Nanobody designs against a bacterial heme-binding protein

The starting design was a 115-residue nanobody set against a helix and a neighbouring strand and loop of a bacterial heme-binding protein. All structures here were computed, and effects on binding were inferred from those models rather than measured.

Target sequence: MLTLAEARAVIEGAIAYARDNNMRMAVVVVDSAGNVVSSDRMDGAALQNIRFAEGKAFASAHYRQTTQALGELYKTRPDRYFGIMNMYPGKIYLVGGGVPLALDGVLVGGVGVAGLPEGVDEKSARAGIEAWMKLRETMKK

Starting nanobody: QVQLVESGGALVQPGGSLRLSCAASGFTIGDARKRWYRQAPGKEREWVAGMYSEVGVTSYEDSVKGRFTISRDDARNTVYLQMNSLKPEDTAVYYCNVLLGKEYWGQGTQVTVSS

Here is the predicted structure of the unmutated complex.
């Protein structure tokens, strides 16, 4: 199960990436059920970005794929694309920046980042995952 | 049958570079979790770098970040650690580790950076 300390590592790594690049964003980490474990919005990020980040985190955990990949997959199926969003109102956002959190093939959650230029949200999310892997490797069993 | 064999360890001067190799036989590494550890004399073994293909990232211990790069060659079934700007503190036996259902370890390769 994803711990709060692990969720914080993901969030802090994602924020460090944005800060190091003089950018502002929101980031949300959810567990395998799609419930928020922790979330941050940087000062100066657009207020709505926390909602977008949550939708990306939820979608990536729920569908076990990046929201970039999901968005590409569903472009040719508007019946499926809009139907899915309506079945989970306020919880699904298929814009890139959502990444599933998995350990040895087992889903443990998702992370979503919103507020950065196109393609950069996902890079920030992956910087968070790098920090998460470092935490896991440097902790004693 | 199942083996990981490290190679490339050597004696180098500070500021030098080395590339370590870890070749697998008896199984295909593929997208398995791949890691490098090191152990200096009298110290506990420590994680250095990892490639976590299941989440699409590489990650590094703070003291080597920006200097070391983990990579792979699927055709050769091999994992690499490129080590640049080596320091005396990097002197250690370096171990390859692959997680594929269970953990596999190599025998280690000695890296010595003389001050």
């Amino acid at each position: 199960m994803l711990t709060l300390a692990e969720a914080r590592a993901v969030i802090e790594g994602a924020i460090a990436y944005a800060r190091d690049n003089n950018m502002r964003m929101a980031v949300v980490v959810v567990d395998s059920a799609g419930n928020v474990v922790s979330s941050d919005r940087m000062d100066g990020a657009a207020l709505q970005n926390i909602r977008f980040a949550e939708g990306k985190a939820f979608a990536s955990a729920h569908y076990r794929q990046t929201t970039q990949a999901l968005g590409e997959l569903y472009k040719t199926r508007p019946d499926r694309y809009f139907g899915i969003m309506n079945m989970y109102p306020g919880k699904i956002y298929l814009v890139g920046g959502g990444v599933p959190l998995a350990l040895d093939g087992v889903l443990v959650g998702g992370v979503g980042v919103a507020g950065l230029p196109e393609g950069v949200d996902e890079k920030s999310a992956r910087a968070g995952i790098e920090a998460w892997m470092k935490l896991r490797e440097t902790m004693k069993k | 049958q199942v083996q990981l064999v490290e190679s490339g360890g050597a004696l180098v001067q500070p500021g030098g570079s080395l590339r370590l190799s870890c070749a697998a036989s008896g199984f295909t590494i593929g997208d398995a979790r791949k890691r490098w550890y090191r152990q200096a004399p009298g110290k506990e073994r420590e994680w250095v770098a990892g490639m976590y293909s299941e989440v699409g990232v590489t990650s590094y211990e703070d003291s080597v970040k920006g200097r070391f790069t983990i990579s792979r060659d699927d055709a050769r079934n091999t994992v690499y650690l490129q080590m640049n700007s080596l320091k005396p503190e990097d002197t250690a036996v370096y171990y390859c580790n692959v997680l594929l259902g269970k953990e596999y370890w190599g025998q280690g390769t000695q890296v010595t950076v003389s001050s």

Numbering runs sequentially along each chain, not by an antibody scheme, and every change described is in the nanobody.

CDR2 supplied much of the starting interface. Its Y52, V55, V57 and S59 lay along the target helix from R126 to E137, with V55 also reaching strand residue A102, while E54 met the target's L103, D104 and G105. From CDR1, R35 formed a salt bridge with target E137. In the framework, W47 rested against target K134, E137 and T138, D62 paired with target K134, and E44 with target K140.

Mutant 1. Changing E to P at position 54 was predicted to be very harmful. This CDR2 glutamate had touched target L103 and D104 and hydrogen-bonded to the backbone of D104 and G105. Proline removed a negative charge near D104, but it cannot donate hydrogen bonds and restricts the loop, which may explain why the complex could no longer be modelled reliably.

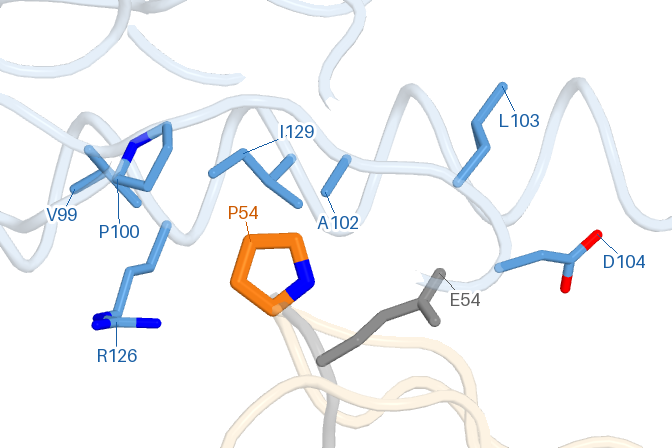
E to P at position 54 near target A102, L103 and D104, with the old side chain gray, the new one orange and target residues blue. Each close-up shows one of several predicted models, with close polar atoms joined by dashes; the description keeps to bonds found in a majority of the models.

Mutant 2. Four changes came together: I to V at position 29, D to N at 31, L to D at 100 and K to R at 102. The prediction was that they were very harmful, and the nanobody's placement became uncertain. None of these CDR1 and CDR3 residues had been in steady contact with the target, so the contacts offered no explanation.

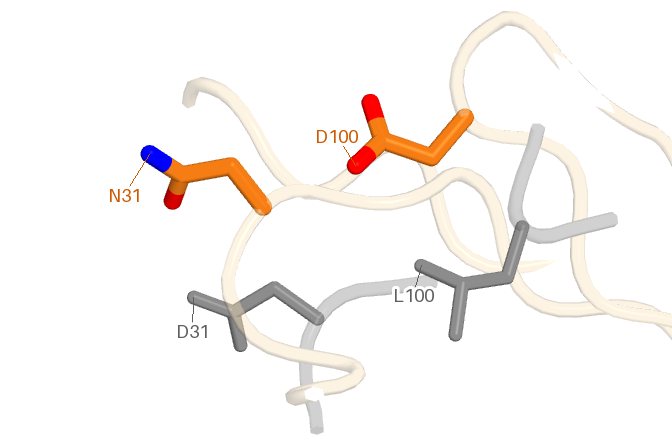
D to N at position 31 and L to D at 100, with no target residue near enough to draw.

Mutant 3. Replacing Y with K at position 52 was predicted to do severe harm. The CDR2 tyrosine had lain against target M133 and E137 and hydrogen-bonded to E137. Lysine might seem a natural partner for that glutamate, yet no dependable binding mode emerged. A flexible, charged chain was probably a poor substitute for a ring covering methionine.

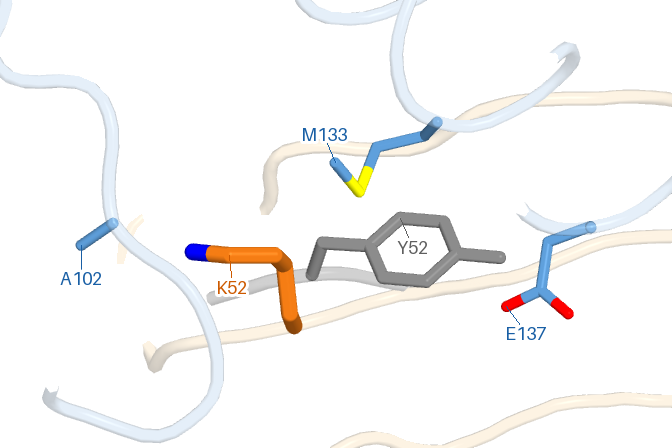
Y to K at position 52, overlaid on the earlier pose, beside target M133 and E137.

Mutant 4. Changing R to G at position 33 was very harmful in the prediction, leaving no well-defined complex. This CDR1 arginine had only grazed target L103 and D104, too little to explain the result. Its positive charge may have eased the approach of nanobody E54 to target D104, or glycine may have loosened the loop.

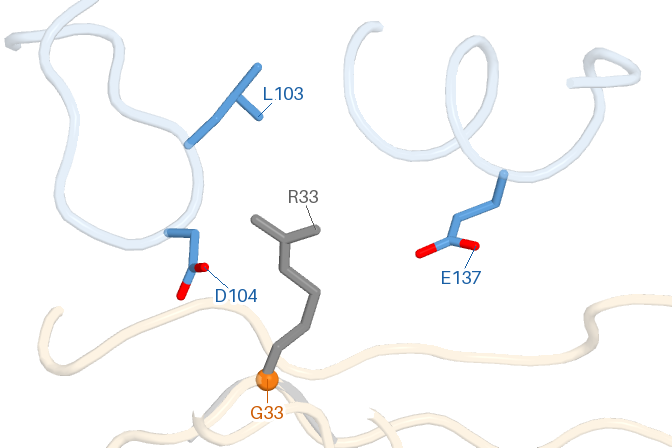
R to G at position 33, overlaid on the earlier pose, with target L103, D104 and E137.

Mutant 5. This mutant combined R to Q at position 33, V to A at 55, T to P at 58 and S to T at 59, and was predicted to be strongly harmful. Alanine offered less nonpolar surface where V55 had met target A102 and I129. Proline could have distorted the backbone beside S59, which had bonded to target E130. With the docking unresolved, no single change could be blamed.

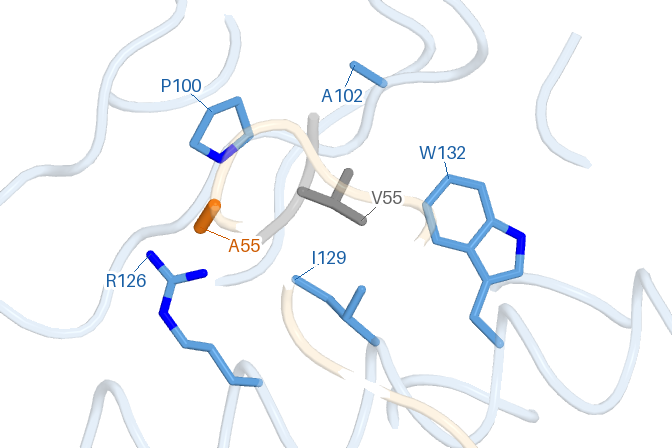
V to A at position 55, overlaid on the earlier pose, near target A102, R126 and I129.

Mutant 6. Changing E to V at position 54, G to P at 56, S to G at 59 and L to H at 99 was also predicted to be very harmful. The nanobody found no convincing position. Three changes fell on CDR2 residues that had hydrogen-bonded to the target: E54 to D104 and G105, G56 through its backbone to R126, and S59 to E130. Lost polar groups and a constrained turn were both plausible causes.

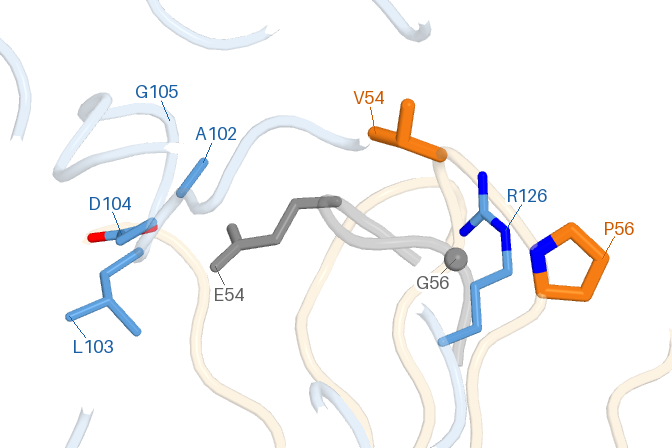
E to V at position 54 and G to P at 56, overlaid on the earlier pose, with target D104, G105 and R126.

Mutant 7. Together, R to K at position 35, Y to E at 52, V to F at 57 and T to S at 58 were predicted to be highly harmful. Both R35 and Y52 had bonded to target E137, and glutamate at 52 would face it with a like charge. Phenylalanine might also have crowded the space V57 occupied against target R126, I129 and E130. The modelled complex was too uncertain to separate these possibilities.

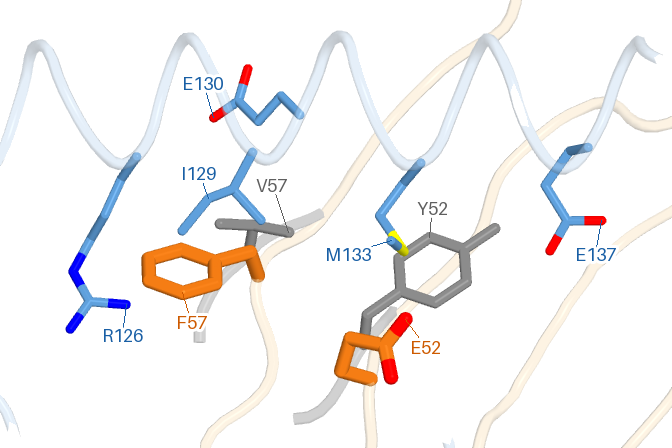
V to F at position 57 and Y to E at 52, overlaid on the earlier pose, along target R126, I129, E130, M133 and E137.

Mutant 8. On its own, S to T at position 59 was predicted to be harmless, with no clear gain. Threonine kept serine's contact with target E130 and the hydrogen bond to its backbone, and also reached M133 and K134. The shared hydroxyl probably mattered more than the added methyl group. The starting design remained the best design so far.

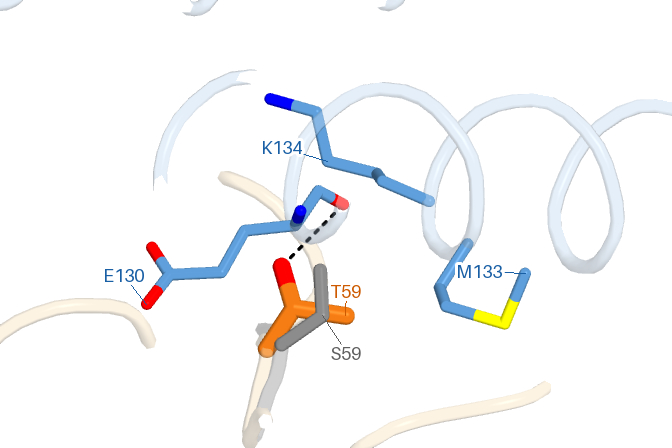
S to T at position 59 beside target E130, M133 and K134.

Mutant 9. The changes were R to N at position 33, Y to F at 52, E to G at 54 and V to D at 55, a set predicted to be very harmful. Phenylalanine lacked the hydroxyl available to target E137, glycine left no side chain for the D104 loop, and aspartate put charge where valine had met nonpolar A102 and I129. Any of these, or the lost arginine, could have left the binding mode unsettled.

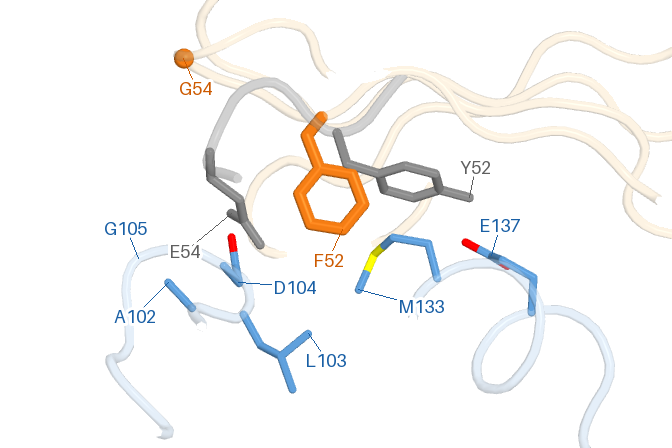
Y to F at position 52 and E to G at 54, overlaid on the earlier pose, near target D104, G105, M133 and E137.

Mutant 10. Substituting E with Y at position 54 was predicted to cause major harm, with no trustworthy arrangement of the chains. Like proline, tyrosine removed the charge near target D104 without benefit. This suggested that a carboxylate accepting hydrogen bonds from the backbone of D104 and G105 was worth the nearby repulsion, though the ring may also have been too bulky.

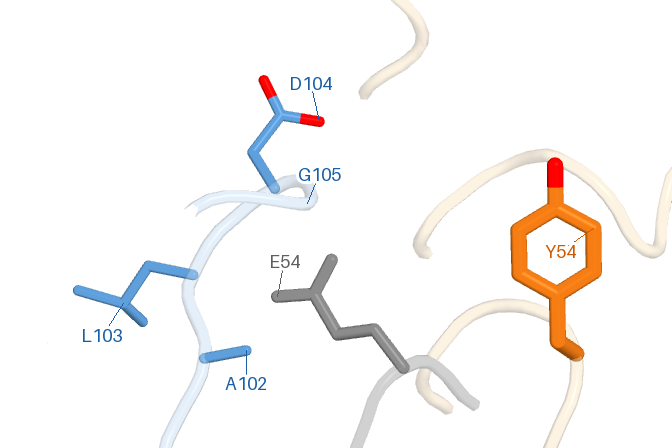
E to Y at position 54, overlaid on the earlier pose, against target A102 through G105.

Mutant 11. Changing L to Y at position 99 was predicted to be helpful. This CDR3 residue only brushed target D104 both before and after, so its contacts did not explain the gain. A ring with a polar tip may suit that acidic edge better than leucine, or may support the neighbouring loops. Y99 was carried forward in the new best design so far.

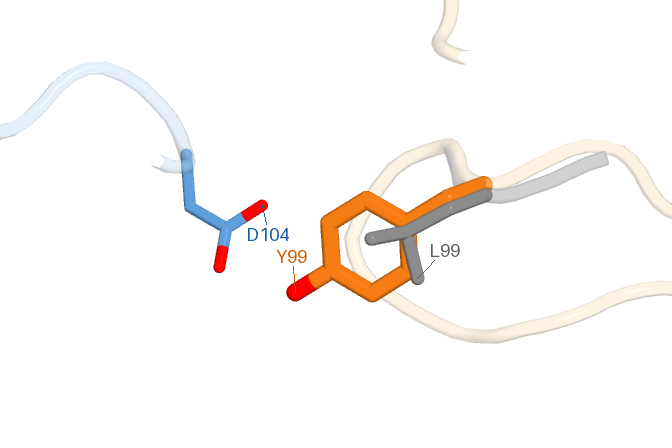
L to Y at position 99 beside target D104.

Mutant 12. Against that design, V to Y at position 55 was predicted to be harmful. Tyrosine kept valine's contact with target I129 and its backbone hydrogen bond to R126, reached W132, and hydrogen-bonded to the backbone of A102. However, nanobody E54 lost its contacts with target A102 and L103 and its hydrogen bond to D104. The larger side chain apparently made its new contacts at its neighbour's expense, and valine was retained.

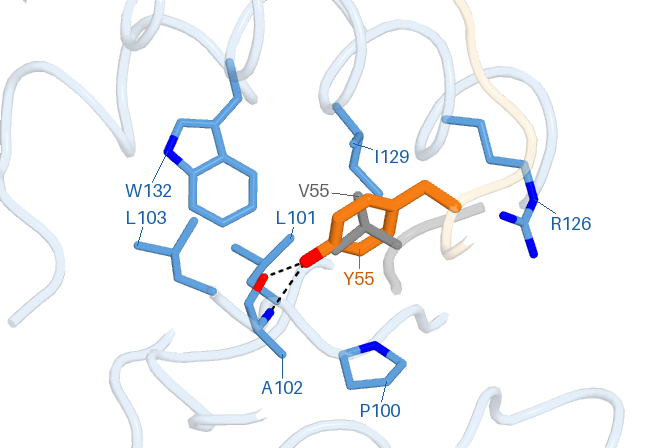
V to Y at position 55 among target A102, R126, I129 and W132.

Mutant 13. Combining V to F at position 57, T to Y at 58, S to E at 59 and Y to G at 99 was very harmful by prediction, and the docking became unreliable. Larger side chains replaced V57 and S59 against the target helix, including a glutamate next to target E130, and the newly gained tyrosine was removed. Crowding and repulsion were plausible, but neither was isolated.

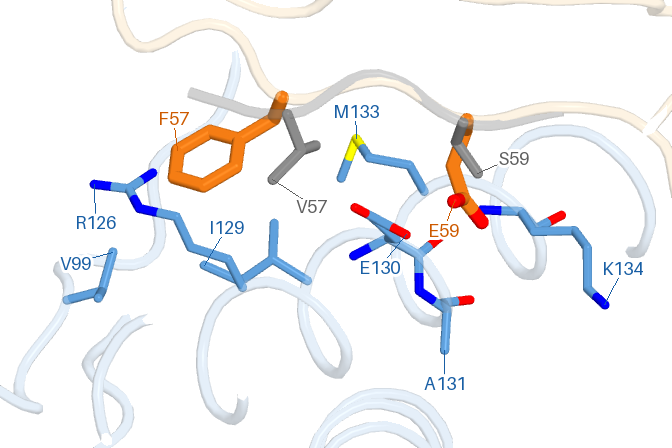
V to F at position 57 and S to E at 59, overlaid on the earlier pose, along target R126, I129, E130, M133 and K134.

Mutant 14. The single change of D to N at position 31 was predicted to be severely harmful. Neither residue made steady contact with the target, but the interface shifted. Nanobody V55 gained contact with target V99, and nanobody K65 paired with target E130, while E54 lost its hold on target L103 and D104. D31 may help organise the binding loops indirectly, and its loss could also have contributed in mutant 2.

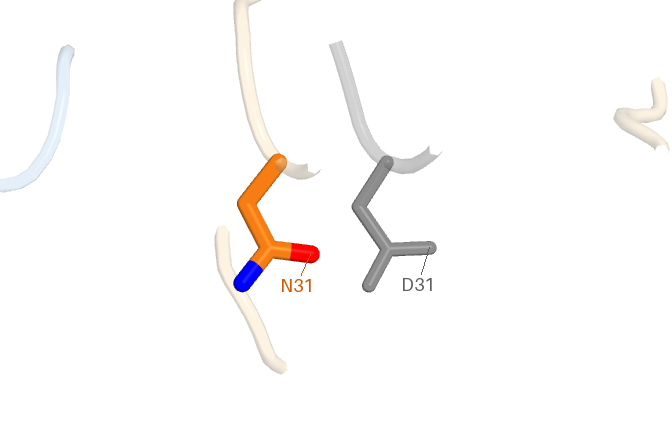
D to N at position 31, with no target residue within drawing range.

Mutant 15. Changing S to P at position 53, E to D at 54, G to D at 56 and L to K at 100 was predicted to be helpful. The shorter D54 gave up target L103 but kept A102, D104 and the hydrogen bonds to the D104 and G105 backbone, despite sitting near D104's charge. D56 kept the backbone hydrogen bond to target R126 and may have complemented its charge, although no salt bridge appeared. P53 and K100 made no steady target contact, but proline may have stiffened CDR2. None could be credited alone, and all four were carried forward.

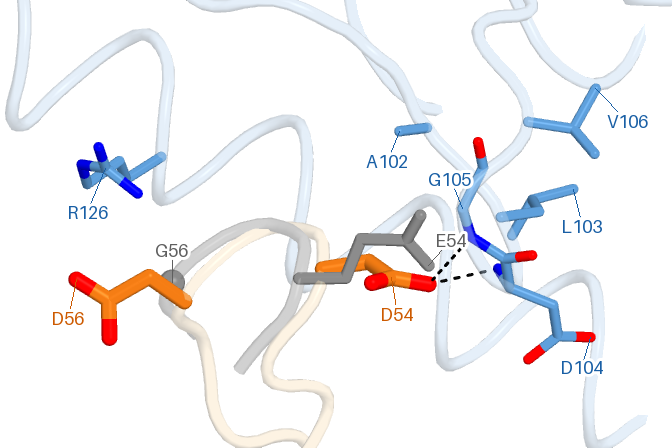
E to D at position 54 and G to D at 56, with target A102, D104, G105 and R126.

Mutant 15 was the best design overall, differing from the start by P53, D54, D56, Y99 and K100.

Final nanobody: QVQLVESGGALVQPGGSLRLSCAASGFTIGDARKRWYRQAPGKEREWVAGMYPDVDVTSYEDSVKGRFTISRDDARNTVYLQMNSLKPEDTAVYYCNVYKGKEYWGQGTQVTVSS

Its predicted binding was far better than the starting design's, although the modelled interface was only moderately confident. Nanobody R33 now formed a salt bridge with target D104, and Y99 rested against the same residue.

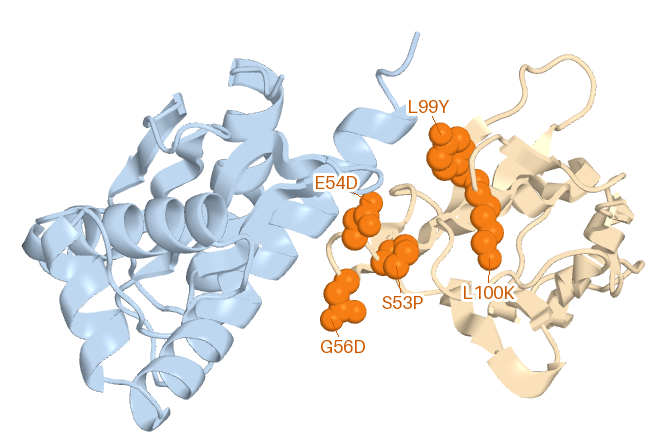
The final complex, with the target pale blue, the nanobody pale orange and side chains that differ from the start as orange spheres.

The predictions favored a binder that spanned the target's R126 to T138 helix and its A102 to G105 edge, mainly through CDR2. They favored an acidic residue at nanobody position 54 for the backbone of target D104 and G105, with R33 and Y99 beside D104. Along the helix, the preferred design had tyrosine at 52 for target M133 and E137, compact nonpolar valines at 55 and 57 around I129, backbone hydrogen bonds from 55 and 56 to R126, and serine at 59 for E130, where threonine served equally well. R35, W47 and D62 completed the interface at target E137, T138 and K134, though none was tested alone. The changes to avoid, by these predictions, were proline or tyrosine at 54, lysine at 52, a bulky ring at 55, glycine at 33, and asparagine at 31, even though that last position made no steady contact with the target.